Side-chain swaps in a minibinder for the histone-lysine N-methyltransferase ash1l

The target was the histone-lysine N-methyltransferase ash1l from Phytophthora oleae.

Target sequence: MQLKPNDAPKKPVLWPSDVVEICGQRNLDGIKFADTGRLGKCTCEGECYAFECMNSLSDTYCVKANCALGGQCGNSTRTFEYLRLFKTVHTGIGVFTTRSIDCGLNIAECCGELEPYEGVNGANEGRVPLKQTTGYSLLLSTRAVRRKDNFVYIEPFKYGNIGRYVNHACEPNCELREVRYRTQVRVVILTLRAIEANEEITVRYAGQLWFSCMCATCIA

Starting binder sequence: MVKRENIKLRMTEKKFNKMAEQLKKEFGFSEEDIEELRKPFEAKKAEAFRKVYIKKLKEHGVNVDHAR

Backbone model:
């Protein structure tokens, strides 16, 4: 498929007024997760790439304590400084980058409210909780400990960060990745290839889409 | 289509050897364990390497149940 000829610079838009921007997970219910323990320190030089860093290889994110680069690296949960919001043609607000980005770097966390739910029994559903209707919710694979309602969603509907605006594409340039450090569980957006300046950031949403897909692949 | 299984392993021989020494010292990996890692390392298949690495960490008692 040939790229469209109109690659004009995307214009950033302001943070929408209906979402409170947050810098980390909002955990009003006191949700706790099991401690994964300590795994030693990575030995990266220059940068921590996803398919090279010992922490990244085990879905552990880097912090000061476990990182040769002091946790200031591509395997941390810090949001990449050059991401911006823009209005897309077909999919509302999206996220783009103003700078090129290498493959294998975490570029944003997906933040929201941590909301606990009880699992349900069903012949074909297993223990998955009742479905939430916001369309932004992320169900964690990791269960909470010491509570009956031990399924956990990240719910960015009212409180969220730039990660909530990352759109779906059938052939995305990033993926969502659940990562751990000690008792913490986070979801990050990891680049799957080099990304050019002015390019939209996309991931593949899990499950059946609730909307008609308008990504470049589908409309081609 | 970019798929995780097709991403190249970036690790150099020097870095692999340094990683291997650390794994032997800190987690008690045997030479046989390192040899199992060397196969996907030489193939430069990042996901294959990661799967062996996670398997070996589990065998040595490291809690990586969250890893996918």
């Amino acid at each position: 498929m040939q790229l469209k000829p109109n690659d004009a610079p995307k214009k950033p838009v302001l943070w929408p007024s209906d979402v409170v921007e947050i810098c980390g997970q909002r955990n009003l219910d006191g949700i706790k997760f099991a401690d994964t323990g300590r795994l030693g320190k990575c030995t990266c030089e220059g940068e921590c790439y996803a398919f090279e860093c010992m922490n990244s290889l085990s879905d552990t994110y880097c912090v000061k304590a476990n990182c040769a680069l002091g946790g200031q690296c591509g395997n941390s949960t810090r949001t990449f400084e050059y991401l911006r919001l823009f209005k897309t043609v077909h999919t509302g607000i999206g996220v783009f980058t103003t700078r090129s980005i290498d493959c294998g770097l975490n570029i944003a966390e997906c933040c929201g409210e941590l909301e606990p739910y009880e699992g349900v029994n069903g012949a074909n559903e297993g223990r998955v909780p009742l479905k939430q209707t916001t369309g932004y919710s992320l169900l964690l694979s990791t269960r909470a400990v010491r509570r009956k309602d031990n399924f956990v969603y990240i719910e960015p509907f009212k409180y969220g960060n730039i990660g909530r605006y990352v759109n779906h594409a059938c052939e995305p340039n990033c993926e969502l990745r659940e990562v751990r450090y000690r008792t913490q569980v986070r979801v990050v957006i990891l680049t799957l290839r080099a990304i050019e300046a002015n390019e939209e950031i996309t991931v593949r949403y899990a499950g059946q889409l609730w909307f008609s897909c308008m990504c470049a692949t589908c409309i081609a | 289509m970019v798929k995780r299984e097709n991403i190249k392993l970036r690790m150099t021989e020097k870095k692999f050897n340094k990683m291997a020494e650390q794994l032997k010292k800190e987690f008690g990996f045997s030479e046989e364990d390192i040899e199992e890692l060397r196969k996907p390392f030489e193939a430069k298949k990042a996901e294959a390497f990661r799967k062996v690495y996670i398997k070996k960490l589990k065998e040595h008692g490291v809690n990586v149940d969250h890893a996918r």

All structures and effects on binding described here were computed, and none was measured in the laboratory.

The swap R50D, in the binder's third helix, was predicted to diminish binding severely. Arg50 had rested against the target's Leu57 and formed a salt bridge with its Asp59, despite lying near the target's Arg177. With aspartate, the binder could not be placed reliably. A short acid facing Asp59 probably turned attraction into repulsion.

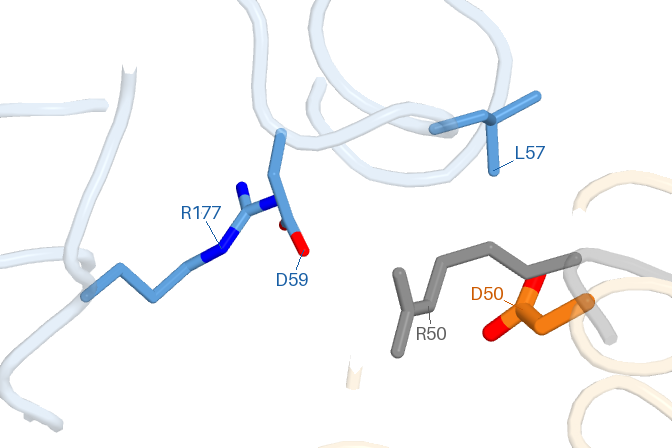
The R50D swap beside the target's Leu57, Asp59 and Arg177, with the old side chain in gray, the new one in orange and target residues in blue. In every panel, a dashed line is a polar contact in that particular model; the description keeps to bonds found in a majority of the models.

With M11R, in a binder loop, predicted binding was reduced. Met11 had lain against the target's Glu52. Arginine kept that contact and added a hydrogen bond to the Glu52 backbone, but formed no salt bridge. Distant contacts were both gained and lost, leaving no clear cause for the decline.

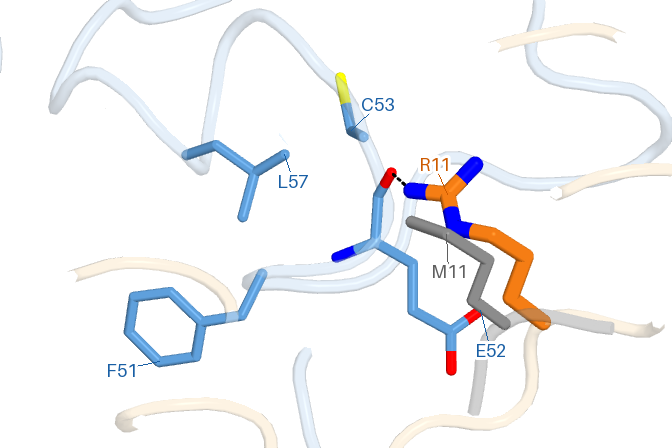
The M11R swap with the target's Phe51, Glu52, Cys53 and Leu57.

The I7R variant was a better predicted binder. Ile7, in the same loop, had touched the target's Phe51 and Leu192. Arginine gave up Leu192, stayed against Phe51 and formed a salt bridge with the target's Glu175. Its long stem and charged tip appeared to suit a site with an aromatic ring beside an acid. This variant became the parent sequence.

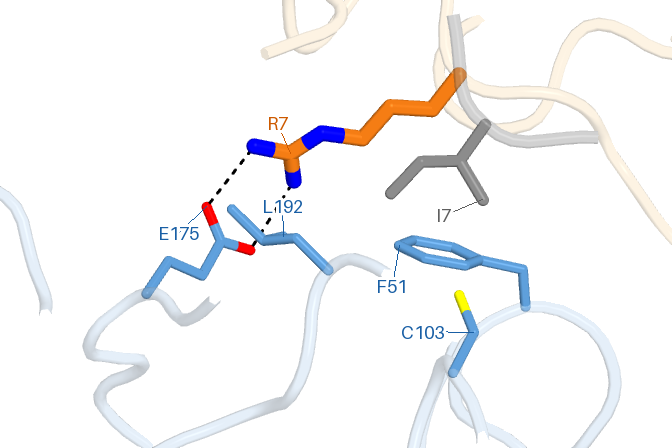
The I7R swap with the target's Phe51, Cys103, Glu175 and Leu192.

Combining M11H, M19F, H66Y and R68Q made predicted affinity far lower. In the parent sequence, Met11 and Met19 had touched the target's Glu52 and Met54, respectively, while His66 and Arg68 in the binder's tail had hydrogen-bonded to the target around Ser58 and Asp59. The variant had no dependable bound arrangement, and no single swap could be blamed.

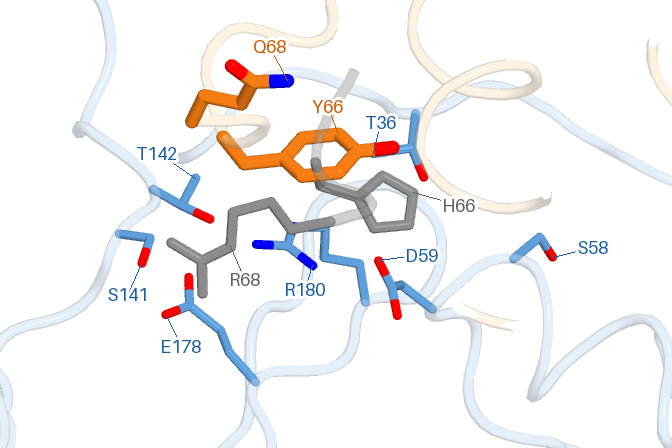
The H66Y and R68Q swaps with the target's Thr36, Ser58, Asp59, Ser141, Thr142, Glu178 and Arg180.

A67V, in the tail, was predicted to boost binding. Alanine had touched the target's Ser58 and Asp59, whereas valine touched only Ser58. The binder's His66 also let go of Asp59, but its Met19, Ile54 and Arg68 gained contacts with the target's Leu57, Ser58 and Ser141, respectively. A small branched side chain may have seated the binder more snugly. The swap was carried forward.

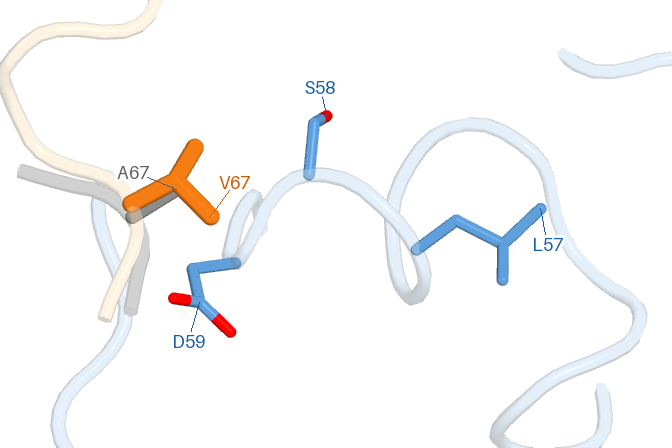
The A67V swap with the target's Leu57, Ser58 and Asp59.

Predicted binding was sharply reduced by F49M in the third helix. Phe49 had leaned on the target's Leu57, but methionine made no lasting contact. The binder shifted, and its Arg7 lost the salt bridge to the target's Glu175. A flexible chain was apparently a poor substitute for a broad, rigid ring.

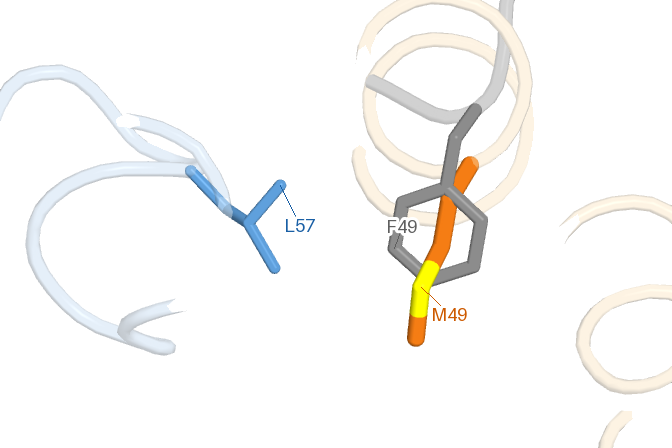
The F49M swap with the target's Leu57.

I54V, further along that helix, left predicted binding essentially unchanged. Ile54 had contacted the target's Ser58, while the shorter valine only grazed its Leu57. The extra carbon seemed to matter little, and the parent sequence kept isoleucine.

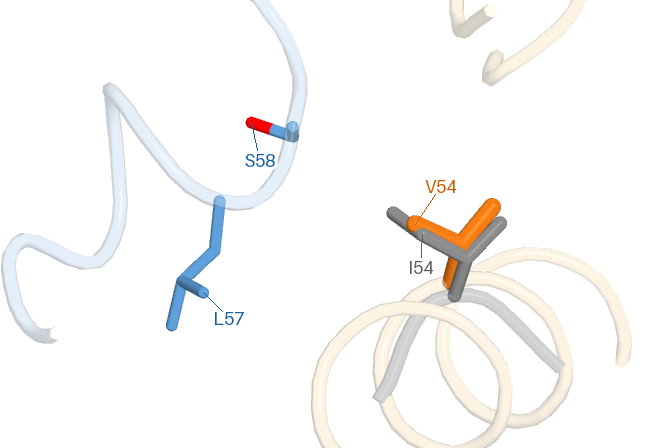
The I54V swap with the target's Leu57 and Ser58.

When R4K, Q22K, E26D and F49Y were made together, predicted binding was improved. Binder positions 4 and 26 had no persistent contact before or after. In the first helix, Lys22 lost the glutamine's hydrogen bond to the backbone of the target's Lys41, but lay against that residue and stayed on Thr43 and Met54. Tyr49 preserved an aromatic ring on the target's Leu57, and the binder's Tyr53 gained a hydrogen bond to the Met54 backbone. The credit could not be divided, and all four swaps entered the parent sequence.

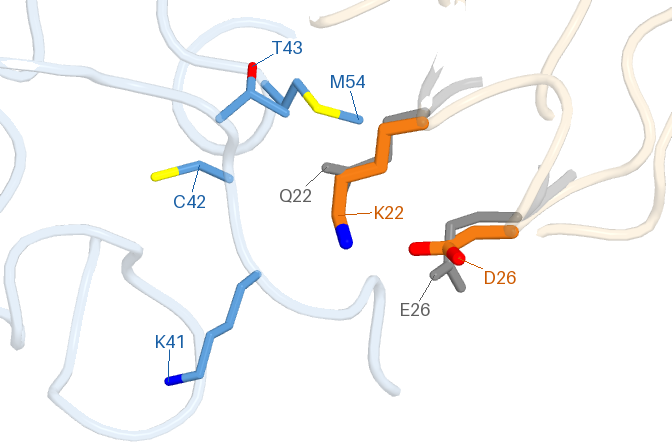
The Q22K and E26D swaps with the target's Lys41, Cys42, Thr43 and Met54.

The variant carrying K15E, Y53E, N63P and R68K was a much poorer predicted binder. Lys15 and Arg68 had formed salt bridges with the target's Glu52 and Glu178, respectively, Tyr53 had covered its Leu57, and Asn63 had brushed its Asp35 and Thr36. No trustworthy complex emerged. Placing an acid opposite Glu52 or removing a ring from Leu57 could each have been costly, but neither was tested alone.

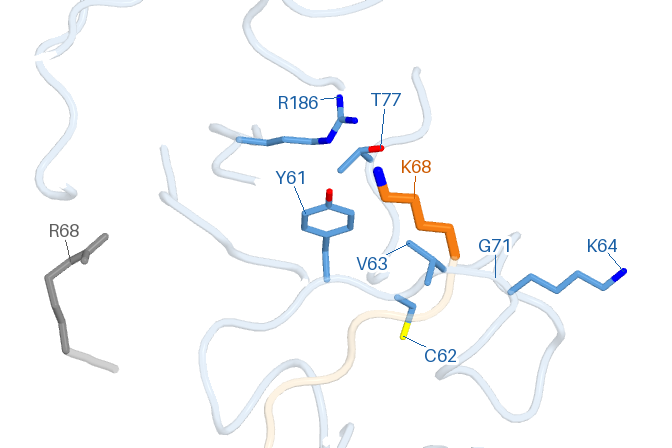
The R68K swap, with the variant laid onto the earlier design's pose, and the target's Tyr61, Cys62, Val63, Lys64, Gly71, Thr77 and Arg186.

With K45D, in a loop just before the third helix, predicted affinity was higher. Neither side chain held any contact with the target. The gains appeared near the binder's N-terminus, where Val2 met the target's Pro172, Lys4 met its Leu192, and Glu5 formed a backbone-to-backbone hydrogen bond with Leu192. Tyr53 lost its hydrogen bond to the target's Met54. The contacts did not reveal how the swap acted at such a distance. It was retained.

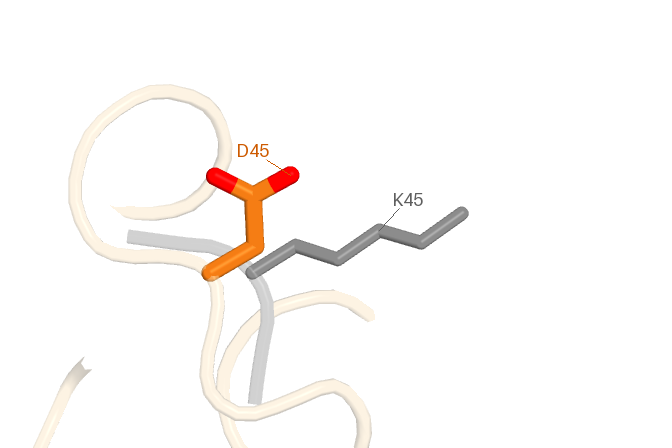
The K45D swap, with no target residue close enough to be drawn.

R7S, F27K, R50Q and V67N together were predicted to diminish binding greatly. Ser7 lost the arginine's hold on the target's Phe51 and Glu175, and Gln50 offered Asp59 a hydrogen bond in place of a salt bridge. Asn67 left the target's Ser58, while Lys27 stayed on its Leu39 and bonded to its Arg38 backbone. The binder also moved. Losing two salt bridges was a plausible cause, though the four effects could not be separated.

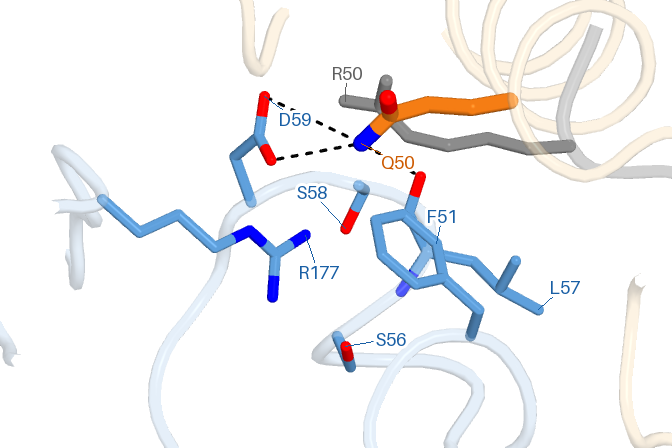
The R50Q swap with the target's Phe51, Ser56, Leu57, Ser58, Asp59 and Arg177.

R50A alone gave a far lower predicted affinity. Arg50 had spanned the target's Phe51 and Leu57, hydrogen-bonded to the Leu57 backbone and paired with Asp59. Alanine kept only the Phe51 contact, and several N-terminal contacts disappeared too. Since alanine brought no opposing charge, the result suggested that arginine's own reach and charge were important.

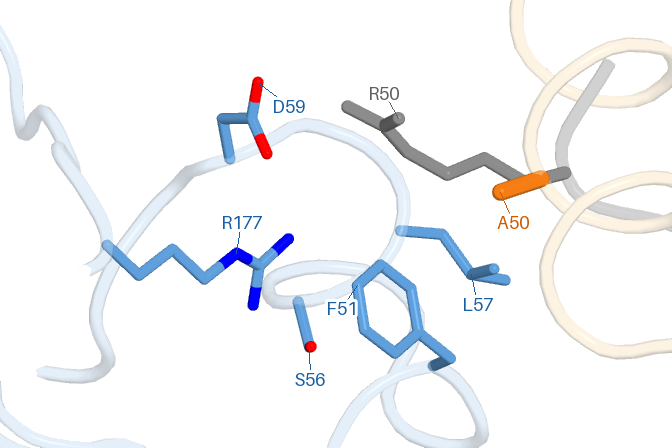
The R50A swap with the target's Phe51, Ser56, Leu57, Asp59 and Arg177.

V67L produced a poorer predicted binder. Leucine touched the target's Asp59 as well as the Ser58 that valine had contacted. However, the flanking His66 and Arg68 lost their hydrogen bonds to those two residues, and the binder's Ile54 came away from Ser58. The site seemed to have room for more than alanine but less than leucine.

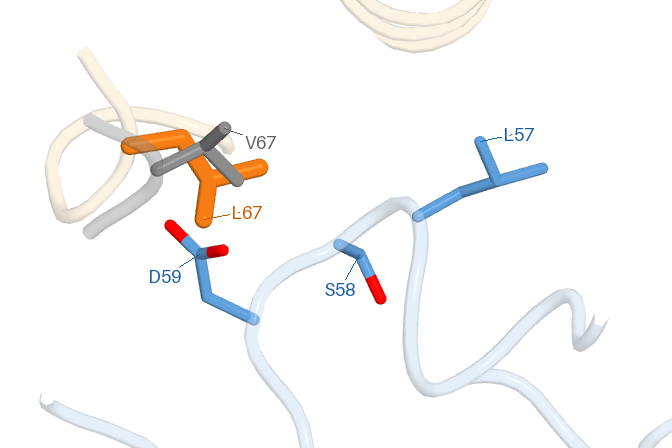
The V67L swap with the target's Leu57, Ser58 and Asp59.

Predicted binding was about the same after K18M in the first helix. Lys18 had hydrogen-bonded to the backbone of the target's Thr43 and formed a salt bridge with its Glu45. Methionine simply rested against Glu45, so those polar bonds appeared dispensable. The swap was not adopted.

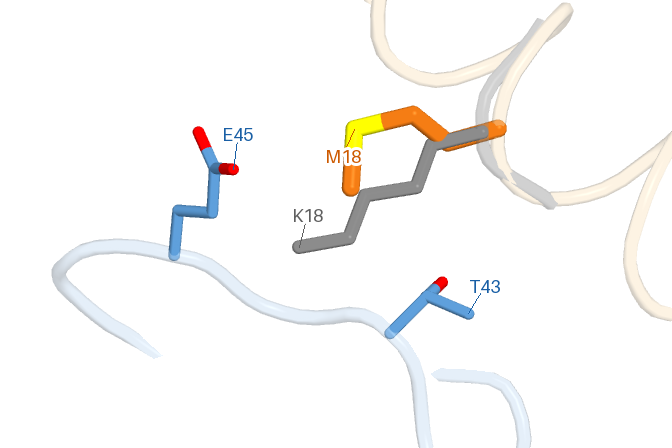
The K18M swap with the target's Thr43 and Glu45.

The reversion K4R made no appreciable difference to predicted affinity. Like lysine, arginine touched the target's Leu192, and it added a salt bridge to Glu175. That acid already had a partner in the binder's Arg7, which perhaps limited the value of a second. Lys4 stayed.

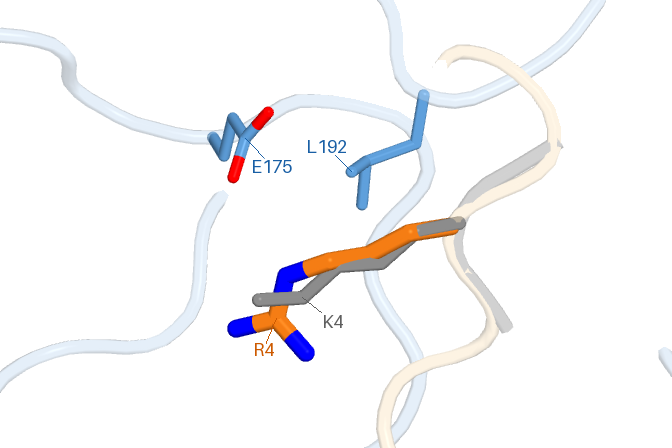
The K4R swap with the target's Glu175 and Leu192.

For K18Y, predicted affinity was lower. Tyrosine touched the target's Thr43 but lost the lysine's hydrogen bond and salt bridge, and the binder's Lys4 and Glu5 came away from the target's Leu192. Because methionine had shed the same polar bonds harmlessly, the bulky ring was the likelier problem.

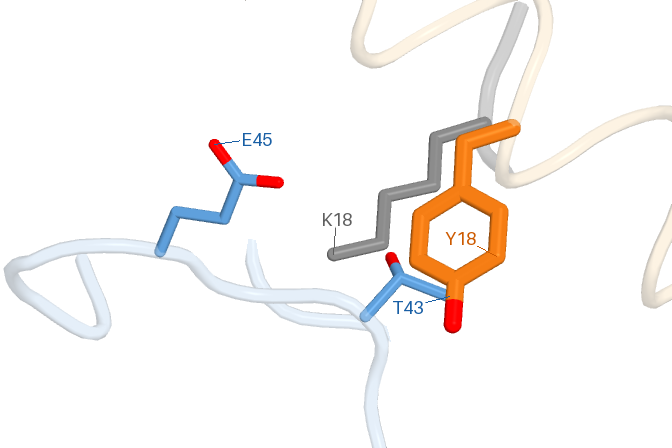
The K18Y swap with the target's Thr43 and Glu45.

N63S, in the tail, left predicted binding much as it was. Asparagine had only skimmed the target's Asp35 and Thr36, and serine made no regular contact, so there was probably little to lose. The parent sequence kept Asn63.

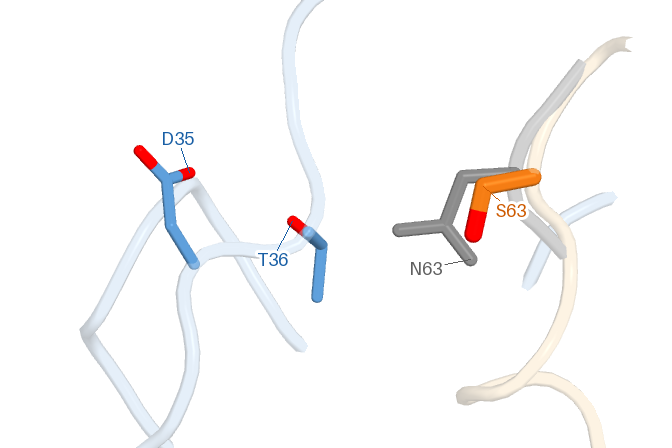
The N63S swap with the target's Asp35 and Thr36.

The best design overall carried R4K, I7R, Q22K, E26D, K45D, F49Y and A67V. It was a far better predicted binder than the starting sequence, with a confidently modelled interface.

Final binder sequence: MVKKENRKLRMTEKKFNKMAEKLKKDFGFSEEDIEELRKPFEAKDAEAYRKVYIKKLKEHGVNVDHVR

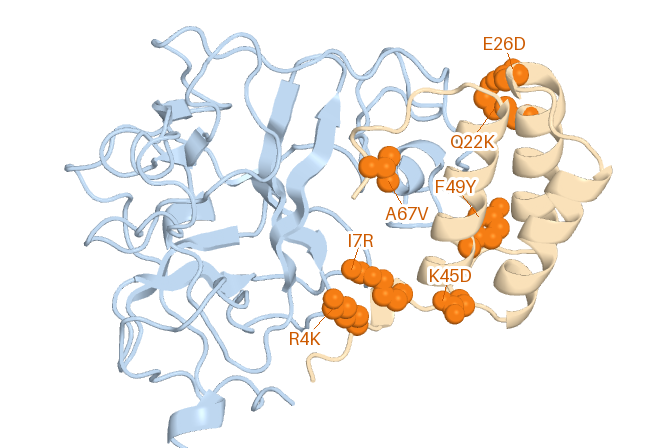
The whole final complex, with the target in pale blue, the binder in pale orange and side chains that differ from the start as orange spheres.

The predictions favored a binder centered on the target's Phe51, Met54, Leu57, Ser58 and Asp59. They called for arginine at binder position 50 to pair with Asp59, an aromatic ring at 49 against Leu57, and valine at 67 beside Ser58. Met19, Leu23 and Tyr53 completed the cover over Met54 and Leu57, though none was varied alone. At the N-terminal end, they favored arginine at 7 to span the target's Phe51 and Glu175, methionine over arginine at 11, and backbone pairing with the target's Leu192. Aspartate was preferred to lysine at 45, away from the interface, while binder positions 4, 54 and 63 tolerated conservative swaps. The models argued against a short or acidic residue at 50, methionine at 49, leucine at 67 and a bulky ring at 18, where slender lysine or methionine served about equally well.